Q: An exposed methionine sits on a helix of 6-carboxy-5,6,7,8-tetrahydropterin synthase from Desulfomonile tiedjei, the target of this nanobody. Numbering runs sequentially along each chain, without an antibody scheme.

Target: MYEVEIIDAFSAAHRLRDYNGKCEHLHGHNYRVHLVARSQTLGNGGMVVDFAHLKTVLGQVLAKLDHTYLNDIPPFDEREPSAENIAAFIFAELEEKLGAMGQLLYSVSVWESDKSRAAFLRDG

Starting binder: QVQLVESGGGLVQAGGSLRLSCAASGSNLNIESMGWYRQAPGKQRELVAAIAKNGLILYADSVKGRFTLSRDNAKNTVYLQMNSLKPEDTAVYYCNVDYGKNYWGQGTQVTVSS

The predicted pose of the binder on its target:
């Protein structure tokens, strides 16, 4: 099993609601994002996938979130823009944009601080 | 734009073989991957097999050892050789090309009778 990891970042603001729907204070974060892909086999040049391609696709996905108020962006206009939900959103967007190679996507991790991480992992 | 020409579907008895073909045409194609997905009635579309630009080939676990994907780079064509076919392989098979966006063929029916 081979693994590759790409790291990128975006900055955004959000507001999390409690279970009662009460507003919370506006929060800003510099999110660090880790994309992990895995394969049992290698392609030509001994690579799982081209790092340049992964970086490009990750950059395109993060551009949708960067310098935004997340609560205004679907699906976060109806879901809490928590780090967990942000990780799931990025994973889904990456999987779609990578086409068939999206099957190699293992996890997306979202760090909202140096000490706090949420991740979405592929089942099975 | 990209045009896809699919061929090779049909009806076959269990244990039989079929070969699917998909040719992509268009000017200055930068194809990141090509391959096949399938969708059975009432199920979600699933990857069957795909080949990346760098030659990495992916197979669904359900088809490993029975299906073989190959590519002719000069023709931008992929072939899916399907051996030891089972009734559960019955589906519409869609060619997929990733050319900055995902492009899909019209689909070809594969029916495997018991």
């Amino acid at each position: 099993m081979y693994e590759v990891e790409i790291i990128d970042a975006f900055s955004a603001a959000h507001r999390l609601r409690d279970y009662n729907g009460k507003c919370e204070h506006l929060h800003g974060h510099n999110y660090r994002v880790h994309l992990v892909a895995r394969s049992q086999t290698l392609g030509n040049g001994g690579m799982v996938v081209d790092f340049a391609h992964l970086k490009t696709v990750l950059g395109q996905v993060l551009a949708k979130l960067d310098h935004t108020y997340l609560n205004d962006i679907p699906p976060f206009d109806e879901r809490e823009p928590s780090a967990e939900n942000i990780a799931a959103f990025i994973f889904a967007e990456l999987e779609e944009k990578l086409g068939a190679m999206g099957q190699l996507l293992y996890s997306v991790s979202v760090w909202e601080s140096d000490k706090s991480r949420a991740a979405f992992l592929r089942d099975g | 734009q990209v045009q896809l020409v699919e061929s090779g579907g049909g009806l076959v008895q269990a244990g039989g073989s079929l070969r699917l073909s998909c040719a992509a045409s268009g000017s200055n194609l930068n194809i990141e991957s090509m391959g096949w997905y399938r969708q059975a009635p009432g199920k979600q579309r699933e990857l069957v097999a795909a080949i990346a630009k760098n030659g990495l080939i992916l197979y669904a676990d359900s088809v490993k050892g029975r299906f073989t994907l190959s590519r002719d780079n000069a023709k931008n064509t992929v072939y899916l050789q399907m051996n030891s076919l089972k009734p559960e392989d019955t589906a519409v098979y869609y060619c997929n090309v990733d050319y900055g966006k995902n492009y899909w063929g019209q689909g070809t029916q594969v029916t495997v009778s018991s």

How do they meet?

A: Binder S33, A52 and L58 surround that methionine, target M101, while binder N54 and L56 lie against a nearby loop. All structures here are modeled, so every binding effect is a prediction.

Q: Can L58P+D98E out-bind the starting template?

A: No, it is predicted to fall far short, with no reliable pose. Binder L58 covers target M101 and L104; proline probably shortens that reach and strains the strand. CDR3's D98 only grazes the target, and its mutation's share is unknown.

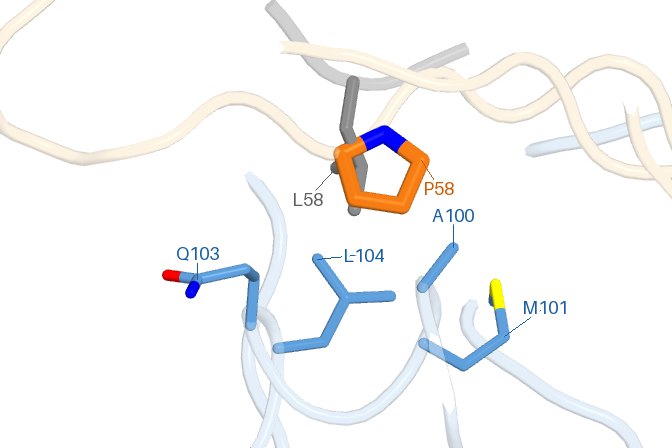
L58P near target M101 and L104, with the old side chain gray, the new one orange and target residues blue. These views use one predicted model apiece and draw its polar contacts as dashes; only those that persist from model to model count as bonds in the text.

Q: Is S33T+N102D worth making?

A: Probably not; binding is predicted to fall, and the pose is uncertain. In the template, S33 touches target M101 and N102 hydrogen-bonds to target E96's backbone. Threonine may crowd the first contact, or aspartate, lacking a side-chain donor, may forfeit the second.

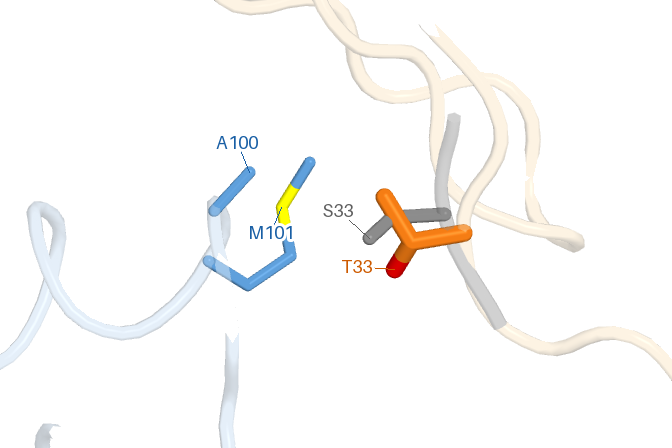
S33T beside target A100 and M101.

Q: How does L58P+N102D affect recognition?

A: Predicted recognition suffers badly, and no convincing complex forms. Leucine's packing and asparagine's hydrogen bond are both at risk, but neither mutation appears alone, so the blame cannot be divided.

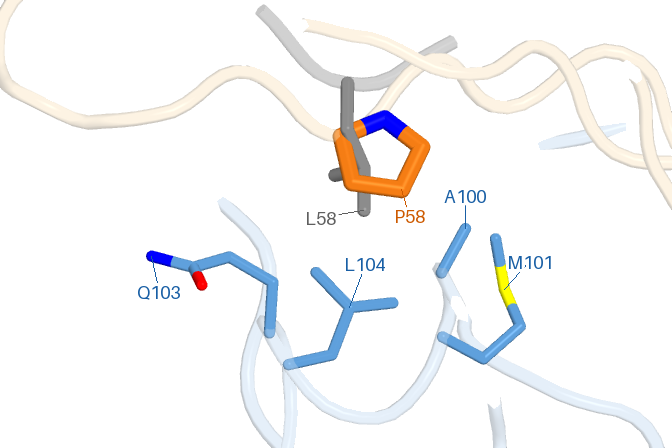
L58P with target A100, M101, Q103 and L104.

Q: What is the verdict on D98N+K101E?

A: Favorable; computed binding rises, and this becomes the template. Where binder D98 merely brushes target K97, L98 and G99, N98 hydrogen-bonds to K97's backbone. An amide can donate to a carbonyl, which plausibly explains the gain. Binder position 101 makes no lasting contact either way, though its charge reversal could contribute.

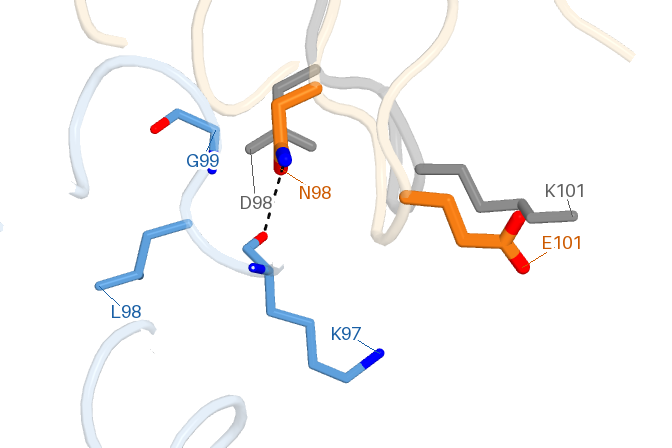
D98N+K101E with target K97, L98 and G99.

Q: E32D+N54W+N98R would impair recognition. True?

A: True, according to the prediction. Binder D32 still meets target H53, and R98 keeps the bond to target K97. W54 retains a backbone bond to target N44, but trades asparagine's other loop contacts for target V48, V49, D50, H53 and M101. Binder N102 loses its bond to target E96. Broader contact apparently fails to repay the disturbance.

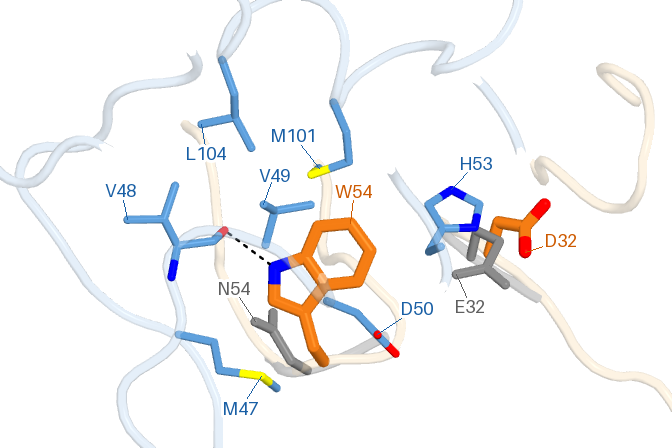
N54W+E32D with target V48, V49, D50, H53 and M101.

Q: Can N54Y+N98G beat the template?

A: No, it is expected to bind far less well, and lacks a dependable pose. Tyrosine may be too bulky for N54's place against target G43, N44 and M47, while glycine removes the amide beside target K97.

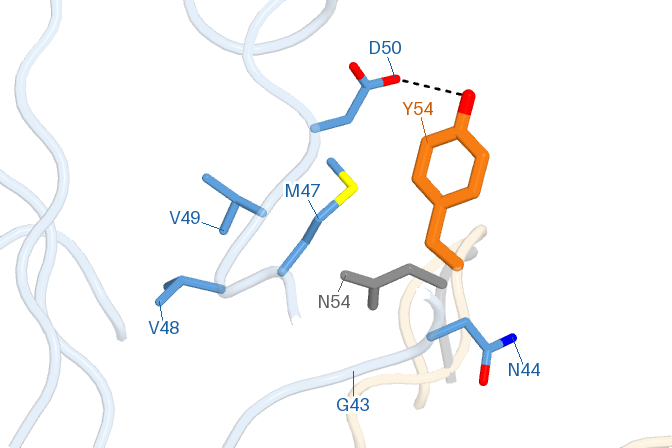
N54Y near target G43, N44 and M47.

Q: Would S33P+A50S+I51R be worthwhile?

A: Probably not; a steep drop is predicted, with no settled pose. All three binder positions lie near target M101, the last two only skimming it. Proline removes a backbone donor and arginine puts charge where a side chain usually faces inward, so the nanobody's fold may suffer.

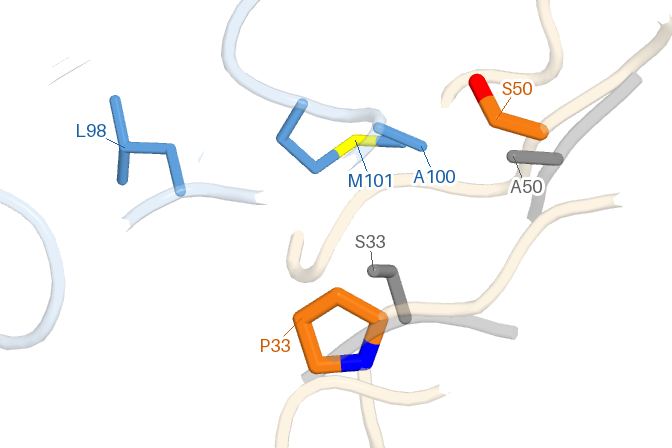
S33P+A50S laid onto the earlier design's pose, near target L98, A100 and M101.

Q: What does S33Y+L56G+G100S do to recognition?

A: Modeled recognition deteriorates sharply, leaving the placement unresolved. Glycine strips away the side chain covering target T41, L42 and L104, and tyrosine may overcrowd target M101. Binder G100 hardly reaches target K97, so serine's role is unclear.

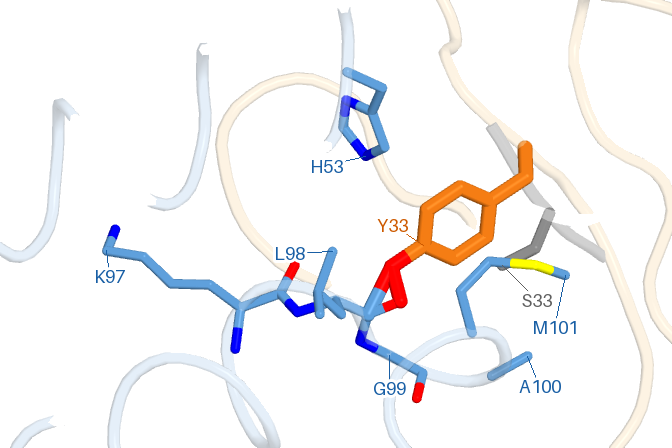
S33Y among target H53, K97, L98 and M101.

Q: How would you judge G55K+N98D+G100A?

A: Unfavorable; predicted binding plunges. Restoring binder D98 loses the bond to target K97, supporting the case for the amide. K55 rests against target N44, but N54 loses one bond to that residue, and L56 shifts from target L104 toward G43. Binder A100 makes no stable contact.

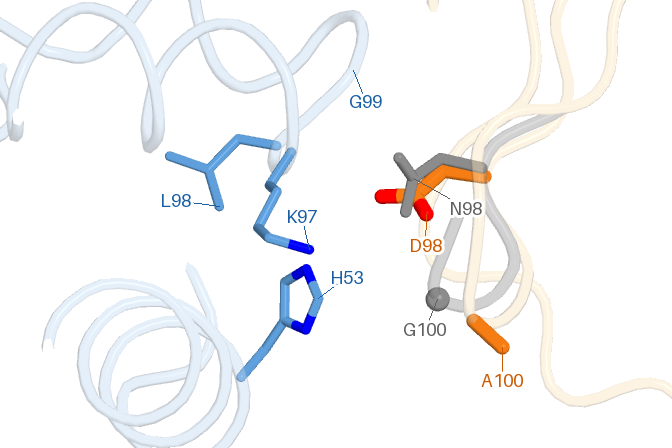
N98D+G100A near target K97, L98 and G99.

Q: S33K+N54D+N102K would weaken recognition. Is that so?

A: Yes, severely in the prediction, which finds no trustworthy pose. Lysine brings charge beside hydrophobic target M101, and the asparagines that bond to the target's loop and E96 are both replaced. Any of these could be responsible.

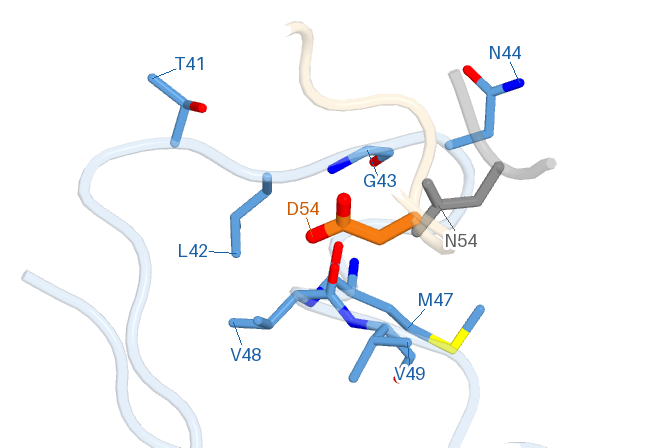
N54D laid onto the earlier design's pose, near target G43, N44 and M47.

Q: Could G55R+N96S+N98Y outdo the template?

A: No, it trails far behind in the model, without a credible pose. Binder G55 and N96 scarcely touch target N44 and A100, but glycine may permit a tight CDR2 turn. Tyrosine may also fit poorly where N98 bonds to target K97.

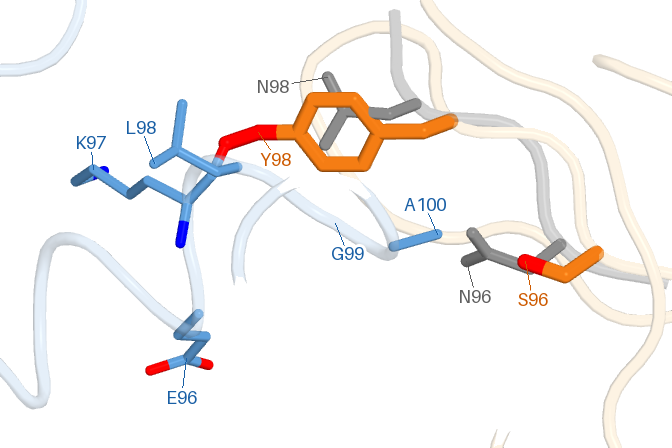
N98Y+N96S near target K97, G99 and A100.

Q: Is there a case for E32Q+G55T+L56I?

A: Probably not; weaker binding is expected. Binder Q32 stays against target H53. T55 gains a hydrogen bond to target N44 while N54 loses one, and I56 keeps target L42 but exchanges T41 and L104 for G43 and V48. The two branched side chains may unsettle the turn.

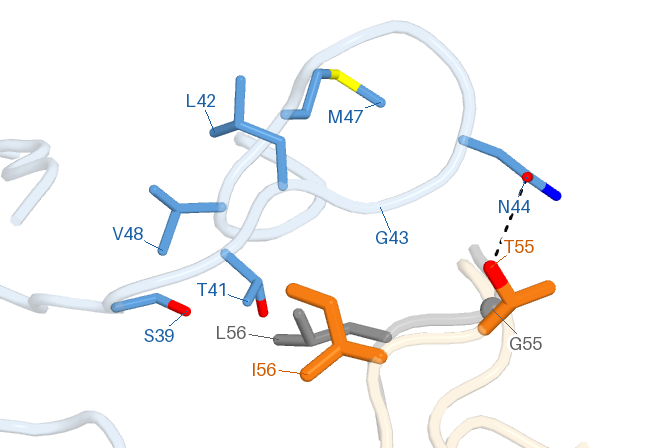
L56I+G55T with target T41, L42, G43, N44 and V48.

Q: How does recognition respond to A52L+I57L+G100K?

A: It is predicted to improve, making this the new template. Binder A52 touches only target M101, whereas L52 spans A100 and M101, plausibly filling hydrophobic space. Binder N98 adds contact with target G99, although S33 leaves target M101 and L56 leaves T41 and L104. Binder L57 and K100 have no persistent contacts, but indirect contributions remain possible.

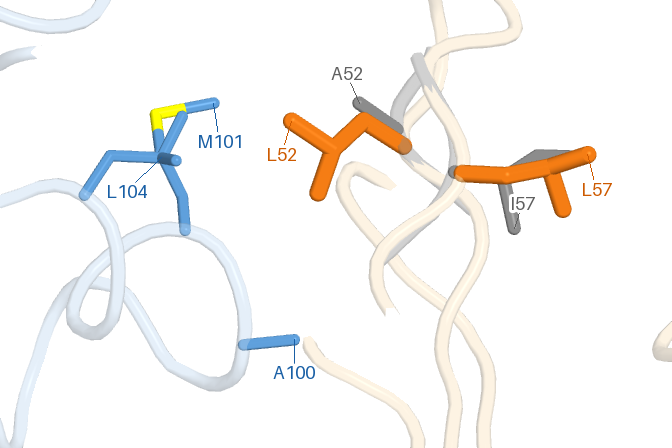
A52L+I57L near target A100, M101 and L104.

Q: What verdict does N28G+Y99A get?

A: Neutral; computed binding is about flat, so the template stays. Neither binder position holds the target before or after, which probably explains why losing these side chains costs so little.

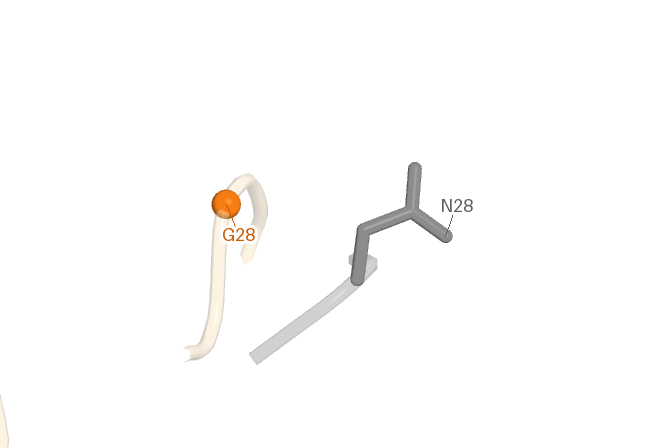
N28G, with the old binder laid onto the new pose and no target residue close enough to draw.

Q: L58V+N96Q+N98L would harm recognition. True?

A: True, a large loss is predicted, and the pose is in doubt. Valine may not reach target A100 and L104, which binder L58 now covers. Leucine at binder 98 offers no side-chain donor to target K97, and Q96 lengthens a residue at the edge of target A100.

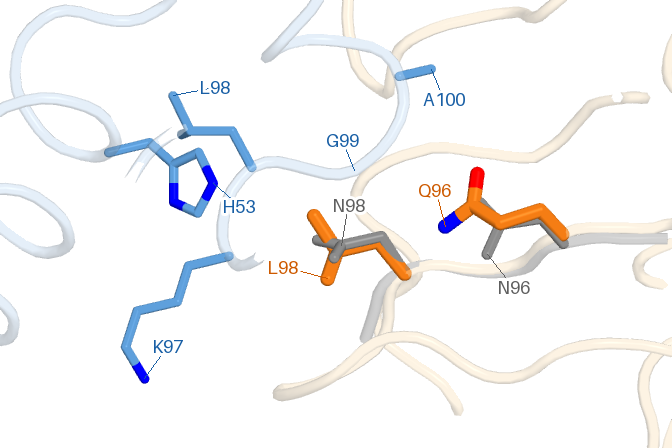
N98L+N96Q near target K97, G99 and A100.

Q: Can E32V+L52V+L56F bind better than the template?

A: No, it is predicted to be much weaker, with no clear pose. The valines shorten side chains that reach target H53, A100 and M101, and phenylalanine may crowd target L42 and G43. Shape seems to matter as well as hydrophobicity.

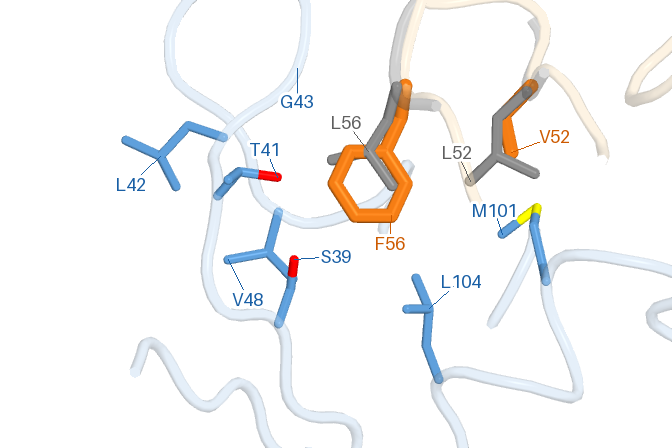
L56F+L52V with target L42, G43, M101 and L104.

Q: Which design comes out best?

A: The one carrying A52L+I57L+D98N+G100K+K101E. It is predicted to bind far better than the start, with moderate confidence in its interface.

Final binder: QVQLVESGGGLVQAGGSLRLSCAASGSNLNIESMGWYRQAPGKQRELVAAILKNGLLLYADSVKGRFTLSRDNAKNTVYLQMNSLKPEDTAVYYCNVNYKENYWGQGTQVTVSS

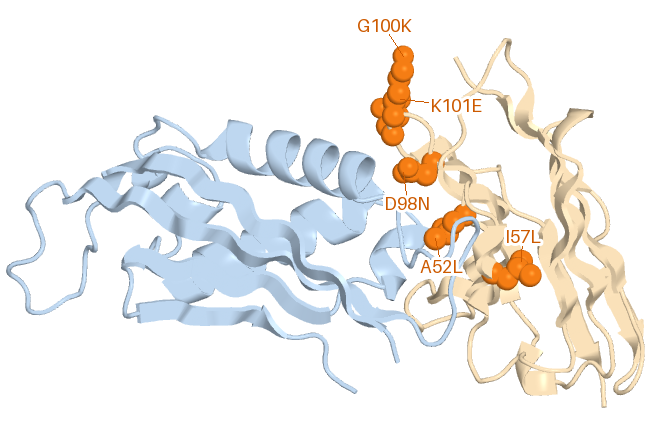
The final complex, with the target pale blue, the binder pale orange and side chains differing from the start as orange spheres.

Q: What does this target want from a binder?

A: The predictions favor leucines at binder 52 and 58 over target A100, M101 and L104, and at 56 against target L42 and G43. They favor asparagines at binder 54, 98 and 102, hydrogen-bonding to target N44 and the backbones of K97 and E96. Binder E32 and L47 flank the site at target H53 and Q103.

Variants with proline at binder 33 or 58, aromatics at 54 or 56, acids at 98 or 102, or replacements for S33 or G55 all fare worse. Since mutations come in groups, these are cautions rather than individual verdicts. The predictions lean toward well-fitted aliphatic side chains on the hydrophobic patch and compact amides beside the target's exposed backbone.